# Mutating a nanobody against a FeoA family protein

The target is a FeoA family protein from Candidatus Chloroploca, and the binder is a 118-residue nanobody.

Target sequence: MHTIPSGNDQCHQERGPGQRLAMHIADETTLPLSLVEVGAYVRIVRFSGGMRSAHRLAELGLIPGTELTIITAHGGGMVIGIGDTRLALGRGLAHKVLVTFLERKQ

Starting nanobody: EVQLQASGGGLVQPGGSLRLSCAASGITISKSYMSWYRQAPGKQREVVATIYGEDETWYQDSVEGRFTISRDMAKNTVYLQMNSLKPEDTAVYFCNAIPPSNPADSYWGQGTQVTVSS

Numbering runs sequentially along each chain rather than following an antibody scheme. The site on the target includes the loop from E28 to P32, nearby L35, V36 and E37, helical H95, strand residues L98 and F101, and the adjoining L102 and E103. The nanobody meets it with all three CDR loops and part of its framework.

All structures and binding effects here are computed, and only experiments could confirm them. Each candidate is made from, and compared with, the best design so far, called the template.

## CDR2 and the surface around target P32

The first candidate is T50M/W58F. Binder T50 rests against target P32 and L35, while W58 covers target P32, H95 and L98 and hydrogen-bonds to the H95 backbone. The calculation strongly disfavors the pair and finds no reliable binding position. Methionine may crowd the site, and phenylalanine lacks tryptophan's hydrogen-bond donor.

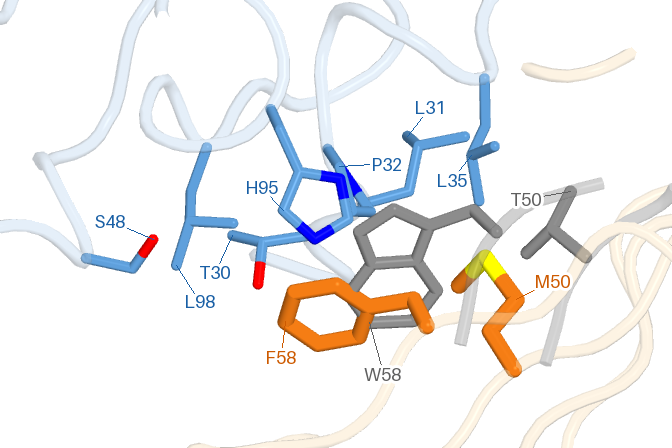
T50M/W58F near target P32, L35 and H95, with old side chains gray, new ones orange and target residues blue. The close-ups each come from a single predicted structure, whose polar contacts are dashed; the description keeps to bonds found in a majority of the models.

W58Q/A104V changes the same tryptophan along with binder A104, which grazes target A26 and F101 to E103. This too is heavily disfavored, leaving the docking uncertain. Glutamine can donate a hydrogen bond but probably cannot replace the broad ring.

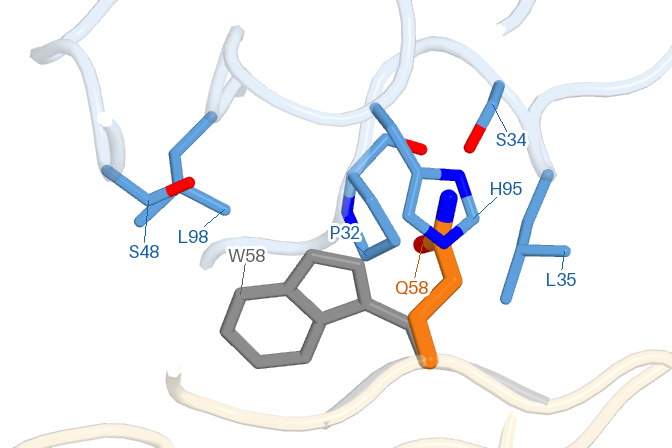
W58Q overlaid on the template's pose, near target P32, H95 and L98.

Next comes Y33F/T50N. Binder Y33, in CDR1, lies against target L31, L35, V36 and F101 and hydrogen-bonds to the backbone of L35 and E37; T50 meets target P32 and L35. The candidate is strongly disfavored and cannot be placed with confidence. Losing the tyrosine hydroxyl or putting an amide against nonpolar residues could each be responsible.

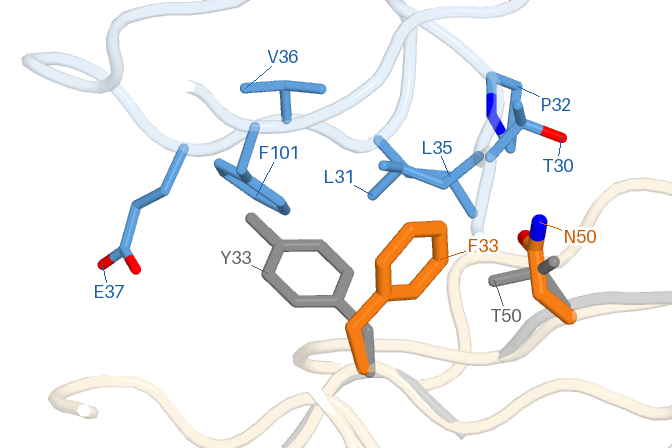
Y33F/T50N overlaid on the template's pose, near target P32, L35 and E37.

W58V/S106Y alters the tryptophan over target P32, H95 and L98, plus a serine that brushes target T29. Again the calculation disfavors the result by a wide margin, with no dependable complex. Valine is plausibly too short to span the patch, though the added tyrosine may also interfere.

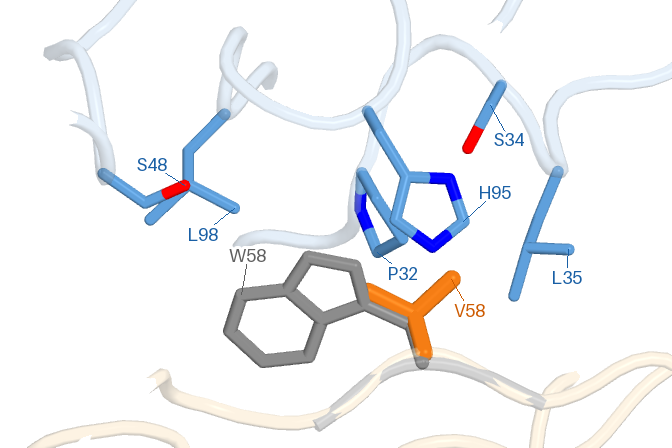
W58V overlaid on the template's pose, near target P32, H95 and L98.

## CDR3 and the rim near target E37

In N96H/D105L, binder N96 starts in light contact with target T29, and D105 has no stable partner. The pair is sharply disfavored. H96 sits more fully against T29 and L105 finds nothing to hold, while the nanobody shifts and Y33 loses its bond to the target L35 backbone. The local gain may come at the expense of the wider fit.

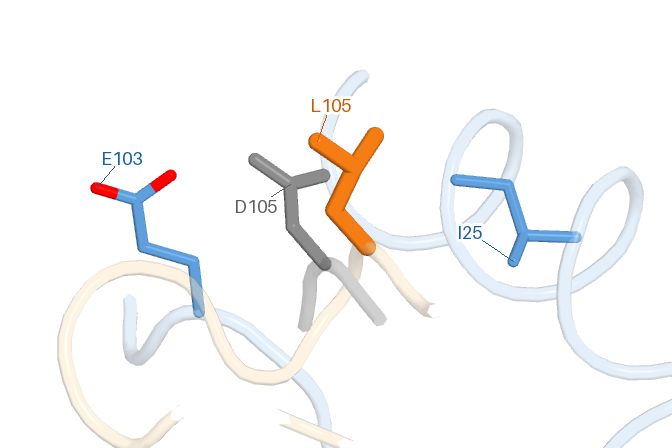
D105L with target I25 and E103.

Y52L/N102Q replaces a tyrosine that touches and hydrogen-bonds to target E37, and an asparagine with no lasting target contact. The calculation strongly disfavors it and settles on no convincing arrangement. Branched leucine may fit poorly beside E37, or glutamine may disturb CDR3.

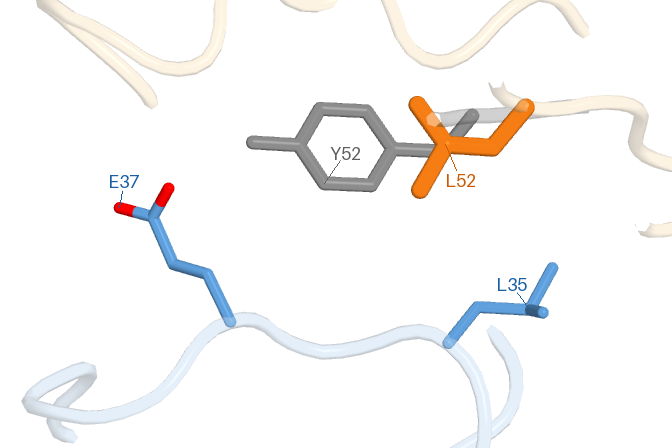
Y52L near target L35 and E37.

P103A/D105G removes a proline that leans on target F101 and the unengaged aspartate. The calculation has no real preference, so the template stays. The nanobody shifts, and neither new residue holds the target, suggesting that the proline's contact is dispensable in this combination.

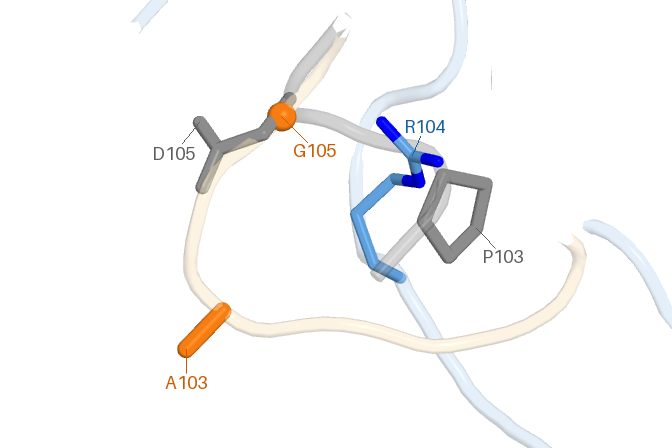
P103A/D105G near target R104, with the old binder overlaid on the new pose.

Y52A/A104T changes the tyrosine bonded to target E37 and the alanine skimming target A26 and F101 to E103. This candidate is favored by the calculation and becomes the template. T104 now nestles against target F101, L102 and E103, while A52 only grazes target L35, and Y33 loses its contact and hydrogen bond with L35. Threonine's extra bulk may fill a gap, although the mutations are not tested separately. The Y52 hydrogen bond appears expendable.

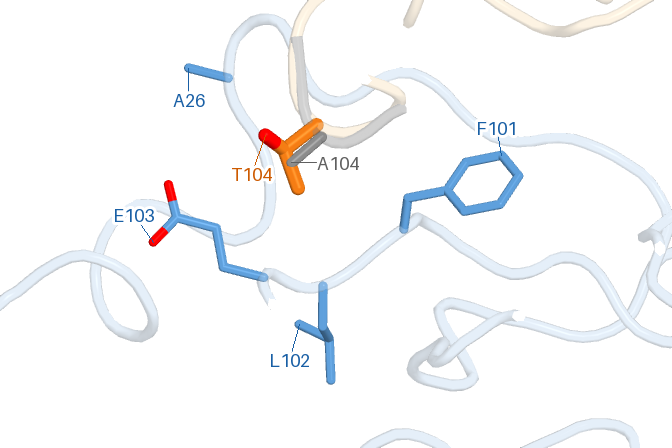
A104T with target A26, F101, L102 and E103.

I98L/T104L alters two binder residues on target F101, the threonine also reaching L102 and E103. It is heavily disfavored, and no trustworthy pose emerges. Both replacements are hydrophobic, so shape is the likelier problem: leucine branches farther from the backbone than either isoleucine or threonine.

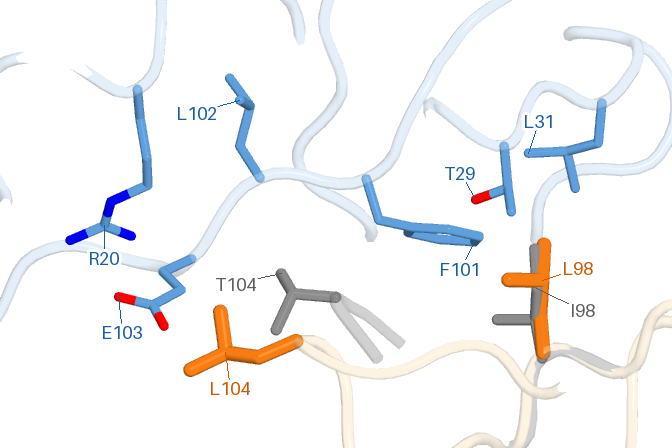
I98L/T104L overlaid on the template's pose, near target T29, F101 and L102.

## CDR1 and the stretch from target T29 to E37

Y33N/T57S comes next. Binder Y33 now touches target L31, V36 and F101 and bonds to the E37 backbone, while T57 brushes target L35, R91 and H95. The calculation strongly disfavors the change. N33 keeps only L31, and S57 skims H95. In the shifted complex, binder E56 gains a salt bridge to target R91, but W58 leaves target L35 and W108 leaves target T29. Such new contacts apparently cannot repay the loss of the ring.

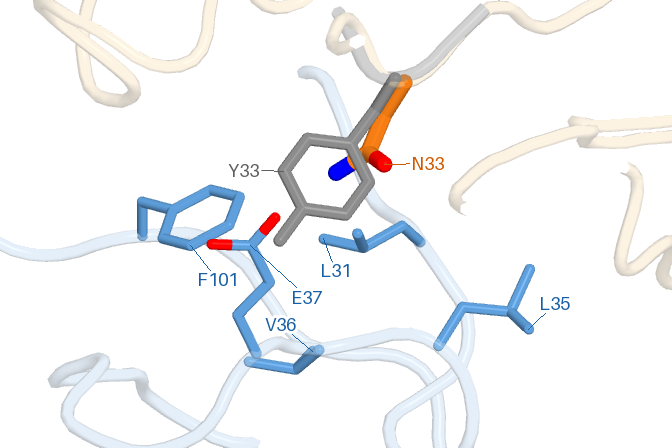
Y33N with target L31, V36, E37 and F101.

N96H/S106R changes two neighbors of target T29, the asparagine touching it lightly and the serine more firmly. The pair is disfavored by a large margin. Both new residues contact T29, and R106 hydrogen-bonds to target T29 and T100, yet binder T104 loses target F101. The larger side chains may displace CDR3. Histidine 96 has now appeared in two poor candidates, which makes it a suspect.

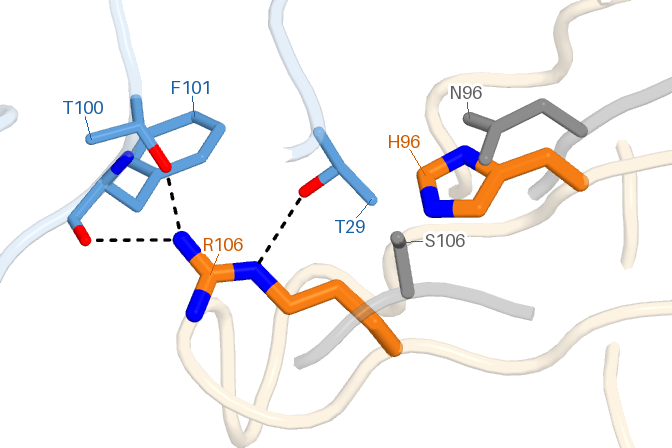
N96H/S106R with target T29, T100 and F101.

Y33Q/I98L replaces the tyrosine spanning target L31, V36, E37 and F101, and the isoleucine beside it on F101. Strongly disfavored, it yields no credible docking. Glutamine offers polarity without a flat ring, and leucine may again be the wrong shape.

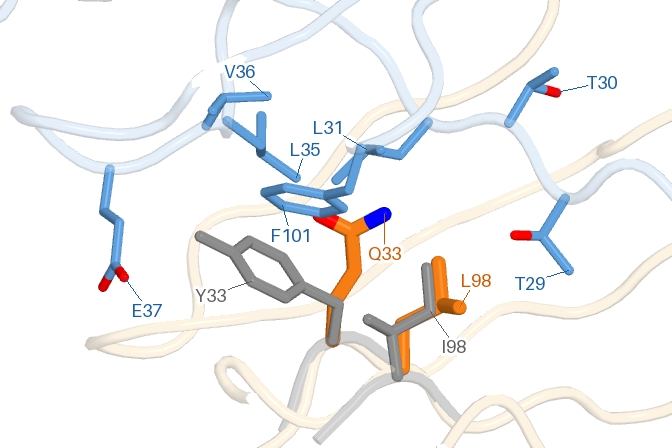
Y33Q/I98L overlaid on the template's pose, near target L31, V36 and F101.

## The edges of CDR2 and CDR3

In E56G/P99R, the glutamate only grazes target L35 and the proline has no steady partner. The calculation favors this candidate, making it the new template. G56 still just brushes L35, and R99 makes no lasting contact. Elsewhere, binder Y33 and P100 settle against target E37, and I98 regains target T29. Binder V47 leaves target L98, W58 leaves target L35, and D61 loses its salt bridge to target K96. The benefit seems indirect, perhaps from freer loops or a more positive charge near the target's acidic residues.

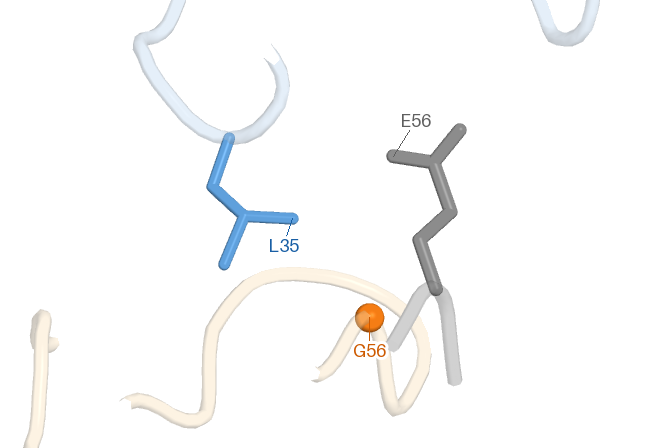
E56G beside target L35.

T50S/P103L changes the threonine on target P32 and L35 and the proline on target F101. It is disfavored, though less severely than the earlier losers. L103 keeps F101, but S50 has only a faint hold on P32 and L35. As the nanobody shifts, Y33 gains a hydrogen bond to target E37 but leaves V36, and the new I98 and P100 contacts vanish. Threonine's methyl group may help seat the binder.

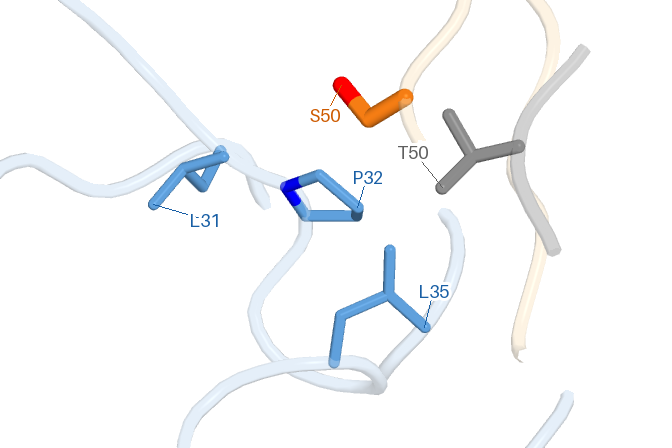
T50S with target L31, P32 and L35.

Y33E/P103F replaces the tyrosine lying across target L31, V36, E37 and F101, along with the proline on F101. The calculation heavily disfavors it and leaves the binding position unresolved. A carboxylate probably suits neither the nonpolar patch nor the neighboring E37.

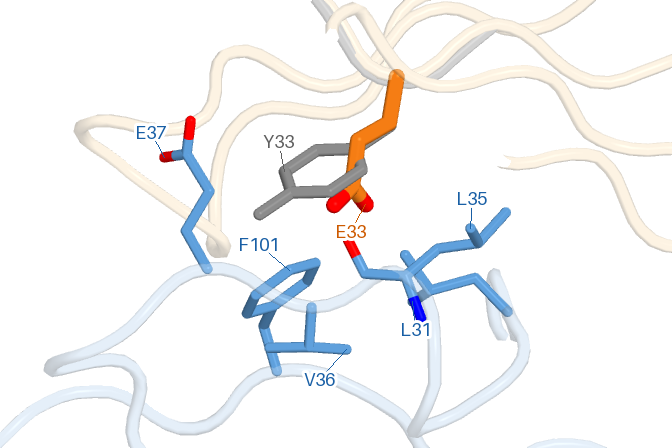
Y33E overlaid on the template's pose, near target L31, V36 and E37.

P100R/N102S alters the proline touching target E37 and an asparagine with no regular contact. The result is neither favored nor disfavored, and the template is retained. R100 keeps the contact and adds a salt bridge to E37, while S102 stays unengaged. The nanobody shifts and Y33 no longer rests against E37, which may cancel the gain.

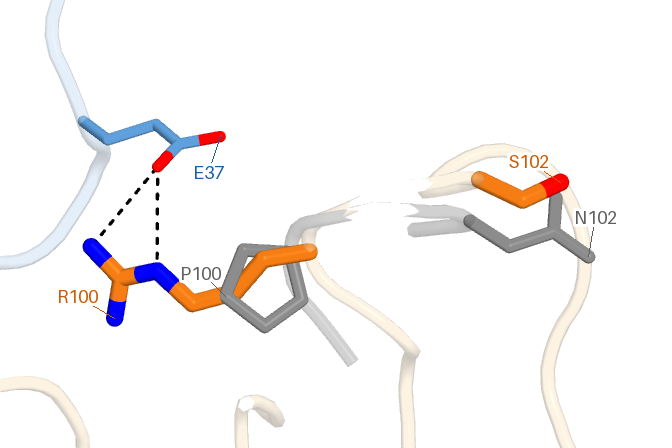
P100R/N102S with target E37.

## The aromatic contacts of CDR1 and CDR2

G56N/W58Y changes the glycine near target L35 and the tryptophan that covers target P32, H95 and L98 and bonds to the H95 backbone. It is strongly disfavored. Y58 touches the same residues but lacks that bond, and N56 grazes target L35 and R91. The pose moves, separating binder T50 from target P32 and Y33 from the side of target E37. An aromatic ring alone seems insufficient here.

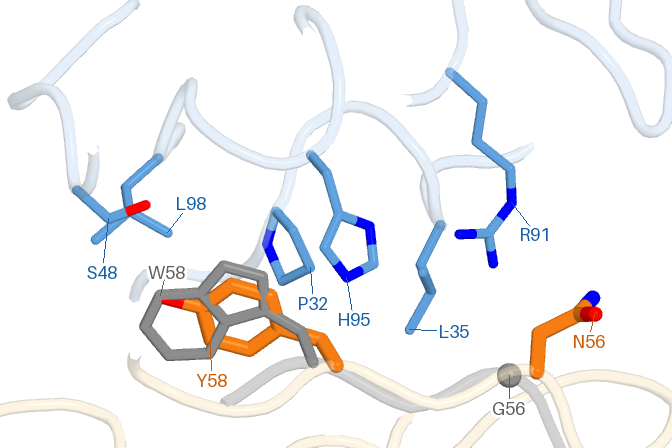
G56N/W58Y with target P32, L35, H95 and L98.

Y33N/D105S pairs the tyrosine on target L31, V36, E37 and F101 with the aspartate that has no steady partner. The calculation disfavors it by a wide margin and gives no reliable complex. Since Y33N also fares badly with a different companion, it is the likelier cause.

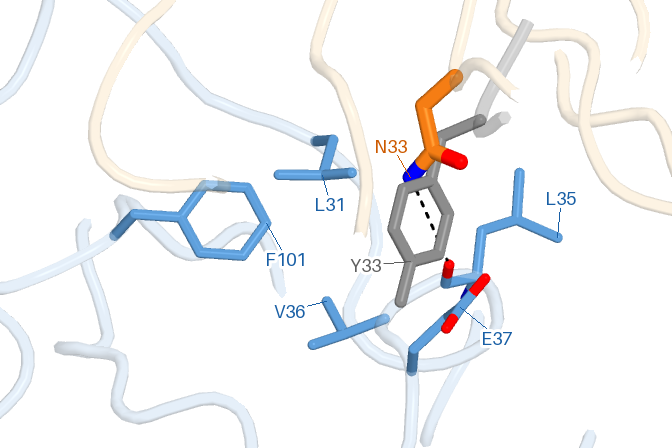
Y33N near target L31, V36, E37 and F101.

T57M/W58S replaces the threonine brushing target L35, R91 and H95 and the tryptophan over target P32, H95 and L98. This candidate is sharply disfavored. M57 skims L35 and H95, while S58 touches P32 and hydrogen-bonds to H95 but misses L98. The nanobody shifts, loosening Y33 from target E37. A hydrogen bond without the ring's coverage also seems insufficient.

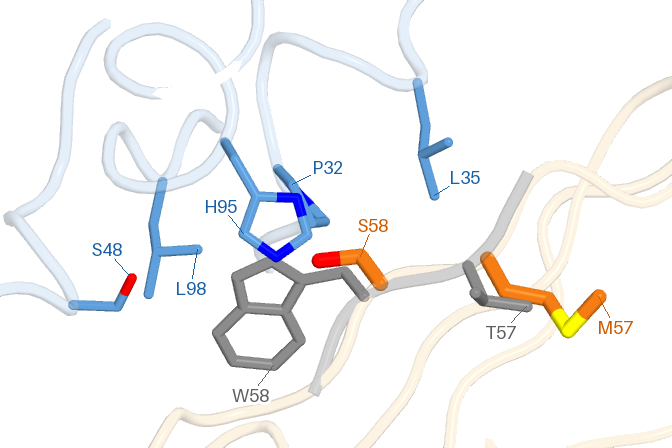
T57M/W58S with target P32, L35, H95 and L98.

## What this target wants

The best design carries Y52A/E56G/P99R/A104T. The calculation strongly favors it over the starting nanobody and models its interface with confidence.

Final nanobody: EVQLQASGGGLVQPGGSLRLSCAASGITISKSYMSWYRQAPGKQREVVATIAGEDGTWYQDSVEGRFTISRDMAKNTVYLQMNSLKPEDTAVYFCNAIRPSNPTDSYWGQGTQVTVSS

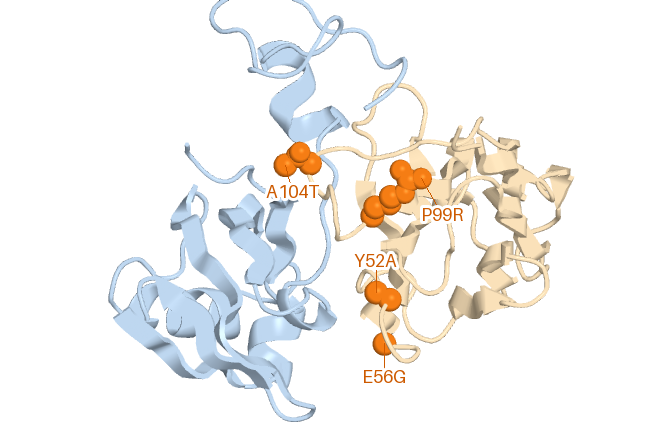
The final complex, with the target pale blue, the binder pale orange and side chains that differ from the start as orange spheres.

The predictions favor two aromatic anchors that also hydrogen-bond to the target backbone: binder Y33 across target L31, V36, E37 and F101, and binder W58 across target P32, H95 and L98. Every candidate replacing either is strongly disfavored, although each carries a second mutation.

Around these, the predictions favor compact, beta-branched side chains: T50 on target P32 and L35, I98 on target T29 and F101, and T104 on target F101 to E103. Binder P100 and P103 add contacts but appear more replaceable. In the framework, Y37 bonds to the target T30 backbone, R45 pairs with target D27, and W108 rests on target T29.

Small residues at binder positions 52 and 56 and arginine at 99 accompany the predicted gains. The calculations argue against histidine at 96, leucine at 98, and any added salt bridge or hydrogen bond that costs the anchors or CDR3 their close fit.